Sequence edits to a nanobody against a DUF2190 domain-containing protein

The target was a DUF2190 domain-containing protein from Stappiaceae, possibly a single domain of it: MMPLIKSYPVGAAGLKGKHIAKVSGGAVETATAATDTTLGLIAGFDADAGQMGDVILSGIGPVVAGGDIDFGDKLMADAQGRAVKLVPVPGSTVAIVGTALRDAAEGDIFDMHVSLSLLSTPA

The starting nanobody, numbered sequentially along its chain, was: QVQLVESGGGLVQAEGSLRLSCLVSGDLFEYFSKGWYRQAPGKQREFVARISDRGRIYYADSVRGRFTISKDNSKKTLYLQMGSLQPEDTAVYYCRLRNYNDYWGQGTQVTVSS

A model of the two together, with the target as the first chain:
Amino acid sequence: MMPLIKSYPVGAAGLKGKHIAKVSGGAVETATAATDTTLGLIAGFDADAGQMGDVILSGIGPVVAGGDIDFGDKLMADAQGRAVKLVPVPGSTVAIVGTALRDAAEGDIFDMHVSLSLLSTPA
Amino acid sequence: QVQLVESGGGLVQAEGSLRLSCLVSGDLFEYFSKGWYRQAPGKQREFVARISDRGRIYYADSVRGRFTISKDNSKKTLYLQMGSLQPEDTAVYYCRLRNYNDYWGQGTQVTVSS
């Protein structure tokens, strides 16, 4: 079965392939925080502002690890839009992007299952 | 605010040992990947050792077998036991916490004399 992929206009900050996407002003950009509104995983290639970029909204795709990942970890974005292990952030609602399908170390490319949800943590 | 304070550096003879400590303030210690990096004069900062929150341990090839990383979650402290030290281990050693943010300590100098 194929992942669900849709194309969106690319915002000023651009899209990096295999990184987490955020919503920005009616467009998509690489995420820069776990609190960004995420659409999923940026598919394929980098894209510049003014182009159309593909986002995996559901299904399996490769993502860059921003730190240590264990199989089964829930994932969120770091400041570079990479996938990191979900941690609670006091006083915040963070976007869960999905689940790790293997162990990975910082900089590795690994498969994740894109499954969007939220975690809100009291202050 | 998260603060990382390294200690335990100093001057040591070749083949000697040192134990570095990194005390972390705040509640993030348990959740973040924890590691040691070092920077020798004129060189880029390089990875030394890392321990994940689940306890997976990684070492740079240059230190494997000589250095041991460990942590104490209750004391919010990361350790690096350095043995069989050589002059090429001379560097400023930095503590790092990594997840959605990236936190670095100020560094502690280790000097290994022959």

Every structure and binding outcome below is a prediction from a modeled interface, not a measurement.

When alanine was put in place of the binder's Arg50 (CDR2) and histidine in place of Tyr100 (CDR3), predicted affinity fell. Neither this design nor the starting nanobody had a reliable docking pose, so no contact could explain the difference. The starting sequence remained the incumbent.

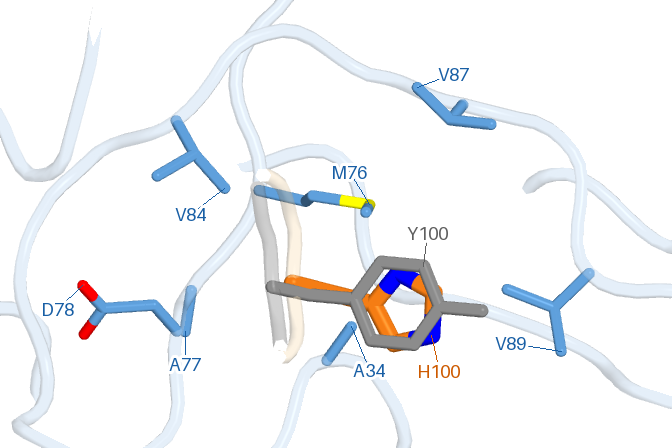
Histidine in place of Tyr100 near target Met76, Val87 and Val89, with the old side chain gray, the new one orange and target residues blue, as in all close-ups. The close-ups each come from a single predicted structure, whose polar contacts are dashed; the text goes by what most predictions agree on, which may be fewer bonds.

Alanine in place of Asp53 and glutamate in place of Arg54 weakened predicted binding. These edits removed one CDR2 charge and reversed its neighbor, but the placement stayed uncertain, and they were dropped.

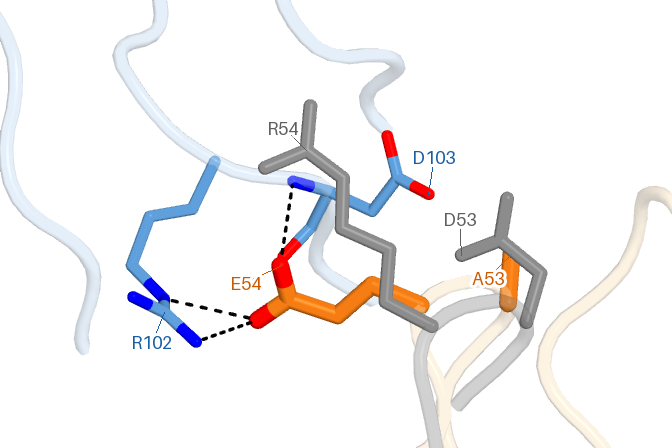
Alanine in place of Asp53 and glutamate in place of Arg54, binders superimposed, with target Arg102 and Asp103.

A design with tyrosine in place of Arg54 and asparagine in place of Arg96 (CDR3) was predicted to bind more weakly than the incumbent. It gave up two positive charges and again found no dependable pose.

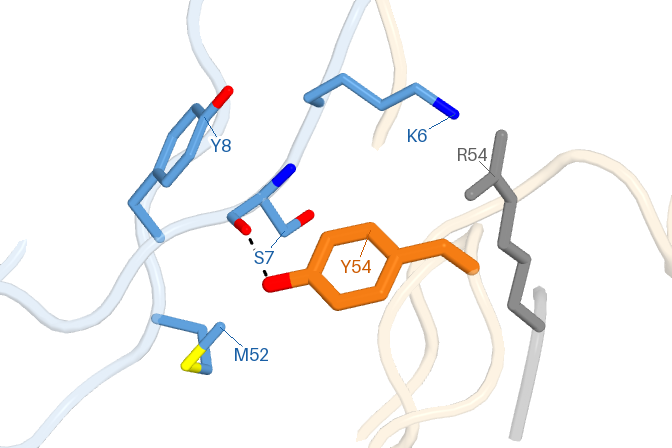
Tyrosine in place of Arg54, binders superimposed, with target Lys6, Tyr8 and Met52.

Tyrosine in place of Arg54, paired with phenylalanine in place of Tyr58 (CDR2), was computed to be affinity-reducing. The docking remained unresolved, and neither edit could be singled out.

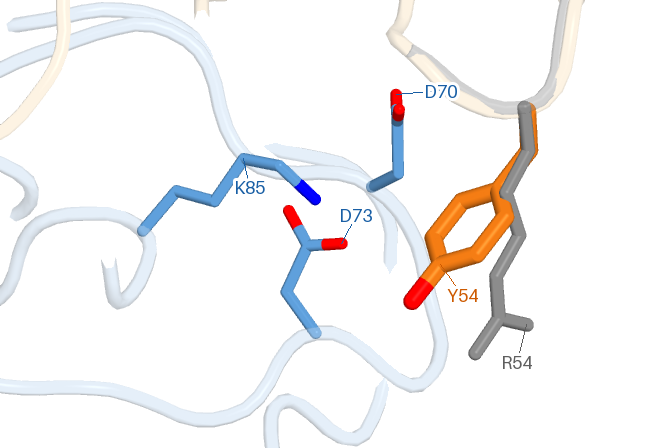
Tyrosine in place of Arg54, binders superimposed, with target Asp70, Asp73 and Lys85.

With tyrosine in place of Ser33 (CDR1), lysine in place of Tyr58 and leucine in place of Arg98 (CDR3), the target was predicted to be engaged less well than by the incumbent. Changing all three loops yielded no trustworthy interface to interpret.

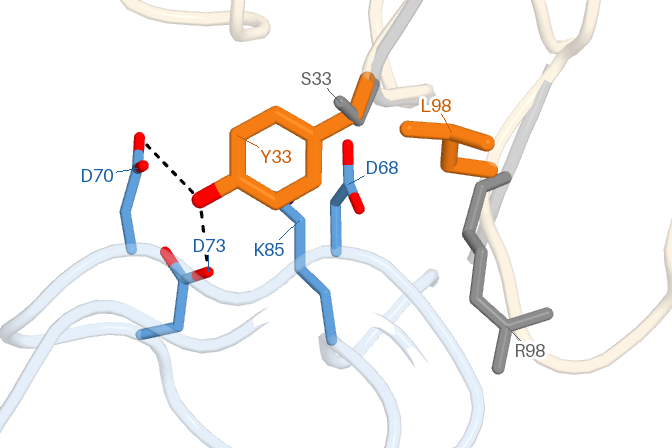
Tyrosine in place of Ser33 and leucine in place of Arg98, binders superimposed, with target Asp68, Asp70 and Lys85.

As for tyrosine in place of Ser33 alone, the binder was expected to hold the target more loosely. The larger ring did not settle the pose, and the starting sequence was retained.

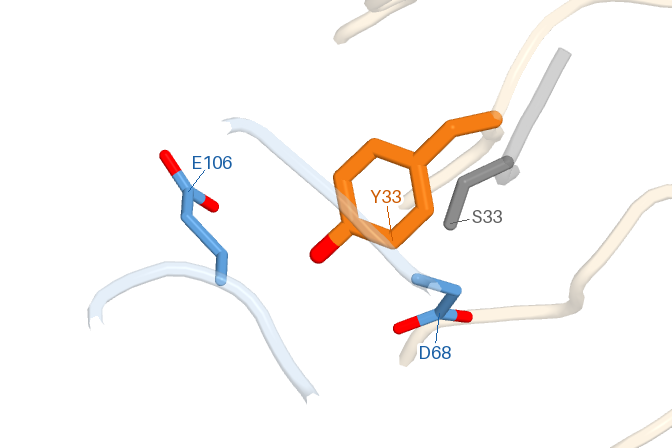
Tyrosine in place of Ser33, with target Asp68 and Glu106.

When threonine was put in place of Ser52 (CDR2), predicted affinity rose sharply. A well-defined pose emerged, in which Thr52 packed against target Asp68 and hydrogen-bonded to target Asp70. Threonine keeps serine's hydroxyl, a good partner for a carboxylate, and adds a methyl group that may have improved packing and steadied the side chain against this acidic loop. This design became the incumbent.

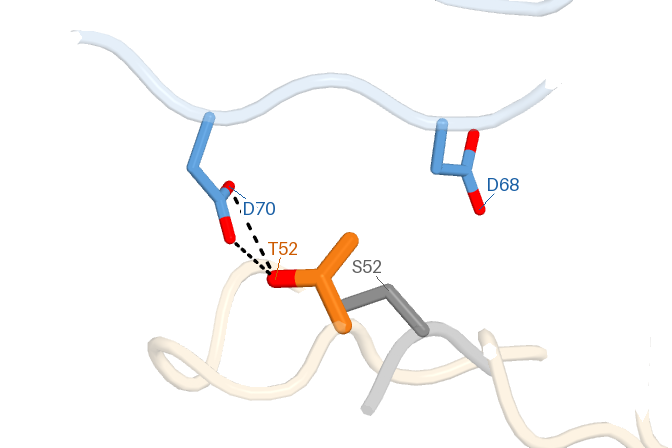
Threonine in place of Ser52, with target Asp68 and Asp70.

Lysine in place of Tyr31 (CDR1), glutamine in place of Arg54 and serine in place of Arg98 greatly weakened predicted binding, and the defined pose disappeared. In the incumbent, Tyr31 had rested on target Val87 and Pro88. Arg54 had formed a salt bridge with target Asp73 and hydrogen bonds with target Asp70 and the Phe71 backbone. Arg98 had paired with target Glu106, despite the like charge of target Arg82 nearby. Losing two salt bridges and a ring contact plausibly explained the decline, although their shares could not be separated.

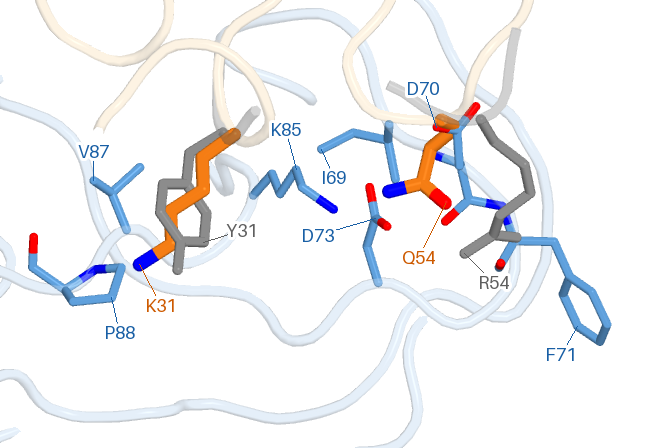
Lysine in place of Tyr31 and glutamine in place of Arg54, binders superimposed, with target Asp70, Asp73, Val87 and Pro88.

A design with leucine in place of Phe32 (CDR1) and isoleucine in place of Asp53 was predicted to bind far more weakly than the incumbent. Phe32 had packed against target Val87, whereas Asp53 had only grazed target Asp70 and Lys85. Leucine may have fitted the valine less well, or isoleucine may have suited its charged surroundings poorly, but the design had no reliable pose to distinguish these possibilities.

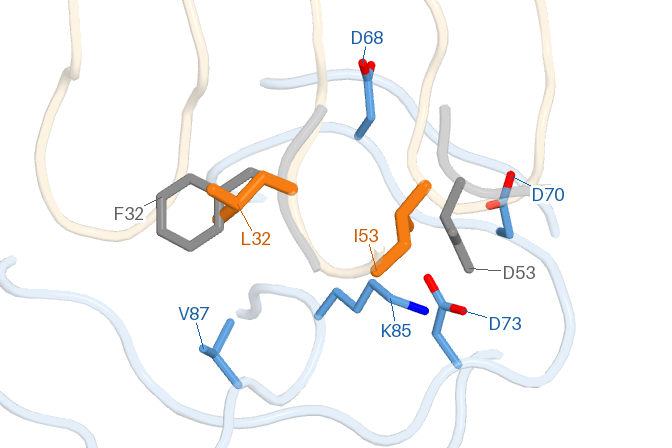
Leucine in place of Phe32 and isoleucine in place of Asp53, binders superimposed, with target Asp70, Lys85 and Val87.

Leucine in place of Phe32, arginine in place of Ser33 and leucine in place of Arg98 were together computed to be strongly affinity-reducing. They replaced the ring on target Val87, the serine hydrogen-bonded to target Asp68 and the charge paired with target Glu106. Although arginine can pair with aspartate, no stable arrangement resulted.

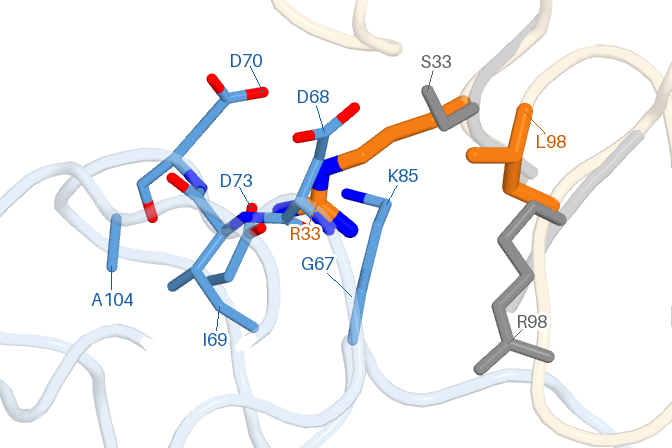
Arginine in place of Ser33 and leucine in place of Arg98, binders superimposed, with target Asp68, Asp70 and Lys85.

With tyrosine in place of Ser33, now alongside Thr52, the target was predicted to be engaged much less well than by the incumbent. Serine had both packed against and hydrogen-bonded to target Asp68, and its replacement left the docking uncertain. The bulky ring probably could not be accommodated with the rest of the binder unchanged.

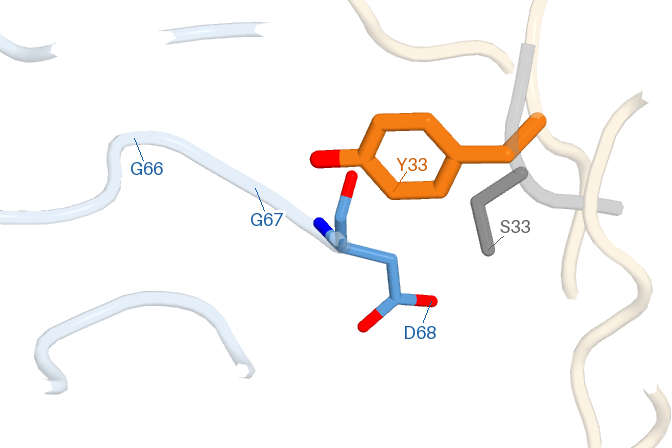
Tyrosine in place of Ser33, with target Gly66, Gly67 and Asp68.

As for aspartate in place of Tyr31, the binder was expected to hold the target far more loosely. The ring's contacts with target Val87 and Pro88 gave way to an undefined pose. A short, charged side chain is costly to shield from water and was probably a poor match for this nonpolar patch. The Thr52 design remained the incumbent.

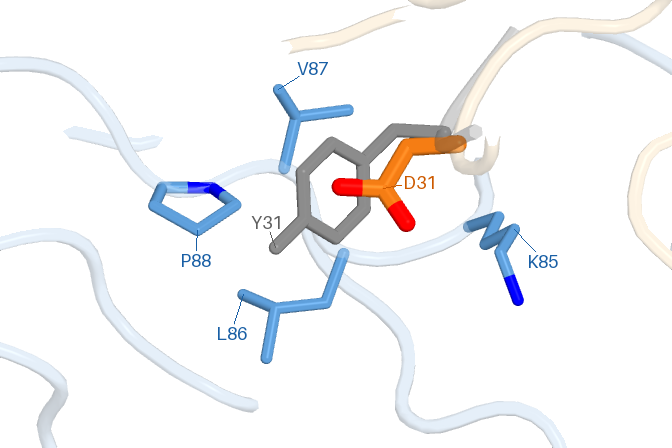
Aspartate in place of Tyr31, binders superimposed, with target Val87 and Pro88.

When tyrosine was put in place of Ser33, tryptophan in place of Arg98 and alanine in place of Asn101 (CDR3), predicted affinity rose. Where serine had touched only Asp68, Tyr33 packed against target Gly67, Asp68 and Val84 and hydrogen-bonded to the backbone of Asp68 and Lys85. Trp98 hydrogen-bonded to the backbone of target Gly66, and the binder's Arg96 took over the salt bridge to Glu106. Position 101 made no persistent contact before or after.

Elsewhere, Tyr100 gained packing on target Val89 and Phe32 lost its contact with Val87, while Arg54 traded two backbone hydrogen bonds for a salt bridge with target Asp70. Since Tyr33 alone had been unfavorable, the accompanying CDR3 edits presumably allowed an arrangement that could accept it. All three edits were carried forward in the new incumbent.

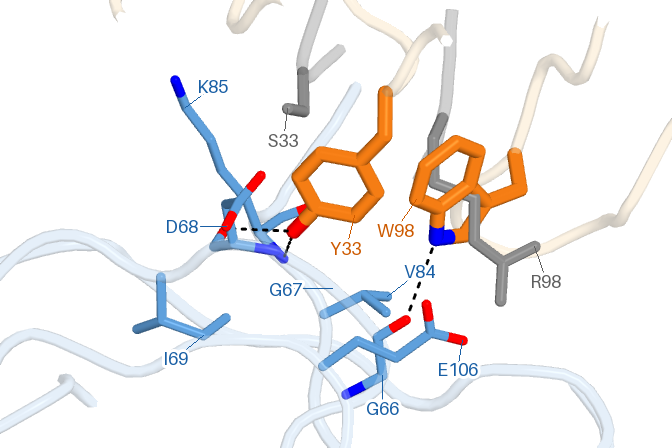
Tyrosine in place of Ser33 and tryptophan in place of Arg98, with target Gly66, Asp68, Val84 and Lys85.

Lysine in place of Arg96 weakened predicted binding. Arginine had bridged to target Glu106, even with target Arg82 close by, whereas lysine held no lasting contact. New contacts from CDR1 to target Lys85 and Val87 did not compensate. Arginine's longer reach and broader hydrogen-bonding group probably mattered beyond charge alone, and it was kept.

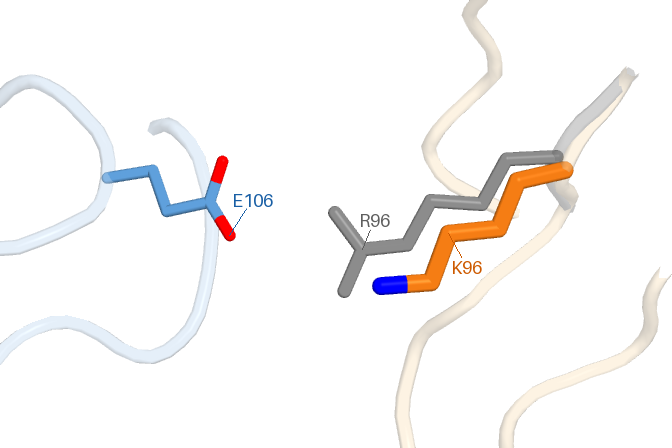
Lysine in place of Arg96, with target Glu106.

A design with glutamine in place of Tyr31 and threonine in place of Ile57 (CDR2) was predicted to bind more strongly than the incumbent. Gln31 packed on target Val87 as the tyrosine had, and Phe32 regained its contact there. Neither residue at position 57 steadily touched the target. Neutral and longer than aspartate, glutamine may have covered the valine while leaving room for Phe32, though neither edit was tested alone. Both entered the incumbent.

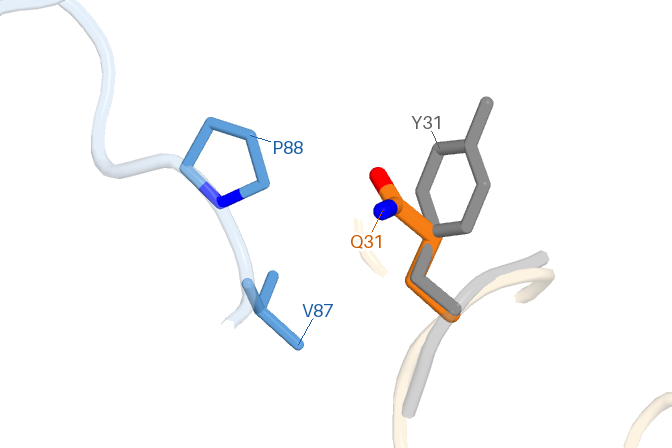
Glutamine in place of Tyr31, with target Val87 and Pro88.

Lysine in place of Arg50 was computed to be affinity-reducing. Both side chains packed against target Asp68 and formed a salt bridge with it, so the contacts did not explain the decline. Arginine was retained.

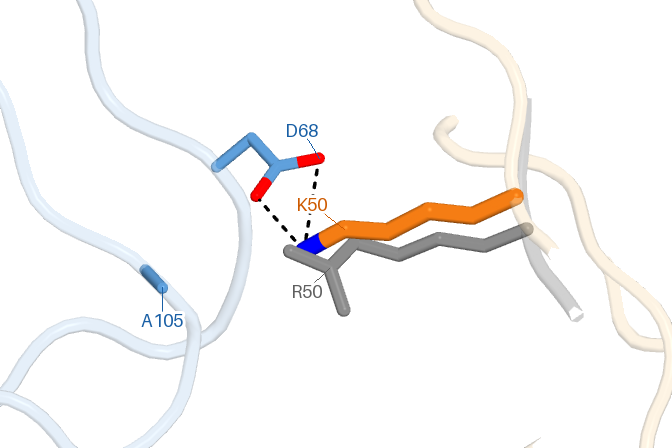
Lysine in place of Arg50, with target Asp68 and Ala105.

The best design carried Gln31, Tyr33, Thr52, Thr57, Trp98 and Ala101. It had a confidently modeled interface and was predicted to bind far better than the starting nanobody.

Its sequence was: QVQLVESGGGLVQAEGSLRLSCLVSGDLFEQFYKGWYRQAPGKQREFVARITDRGRTYYADSVRGRFTISKDNSKKTLYLQMGSLQPEDTAVYYCRLWNYADYWGQGTQVTVSS

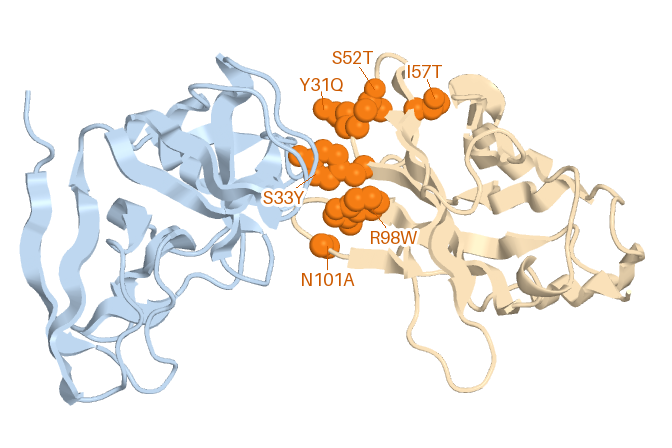
The final complex, with the target pale blue, the binder pale orange and side chains that differ from the start as orange spheres.

Overall, the predictions favored a binder that met the target's charged residues with specific partners: Arg50 for target Asp68, Arg96 for Glu106 and Asp53 for Lys85. They also favored covering the target's nonpolar Met76, Val84, Val87 and Val89 with aromatic or neutral side chains, supplied by Gln31, Phe32, Tyr33, Asn99 and Tyr100. Tyr33, Trp98 and Asn99 added hydrogen bonds to the target backbone at Gly66, Asp68 and Lys85. Threonine was preferred to serine at binder position 52, where it first established the pose, although it was not among the final contacts.

The predictions disfavored lysine in place of Arg50 or Arg96, aspartate at position 31, and tyrosine at position 33 without the accompanying CDR3 edits. Every design that replaced Phe32, Asp53 or Arg54 also fared worse, but each contained other edits, so the case for keeping those residues was less direct.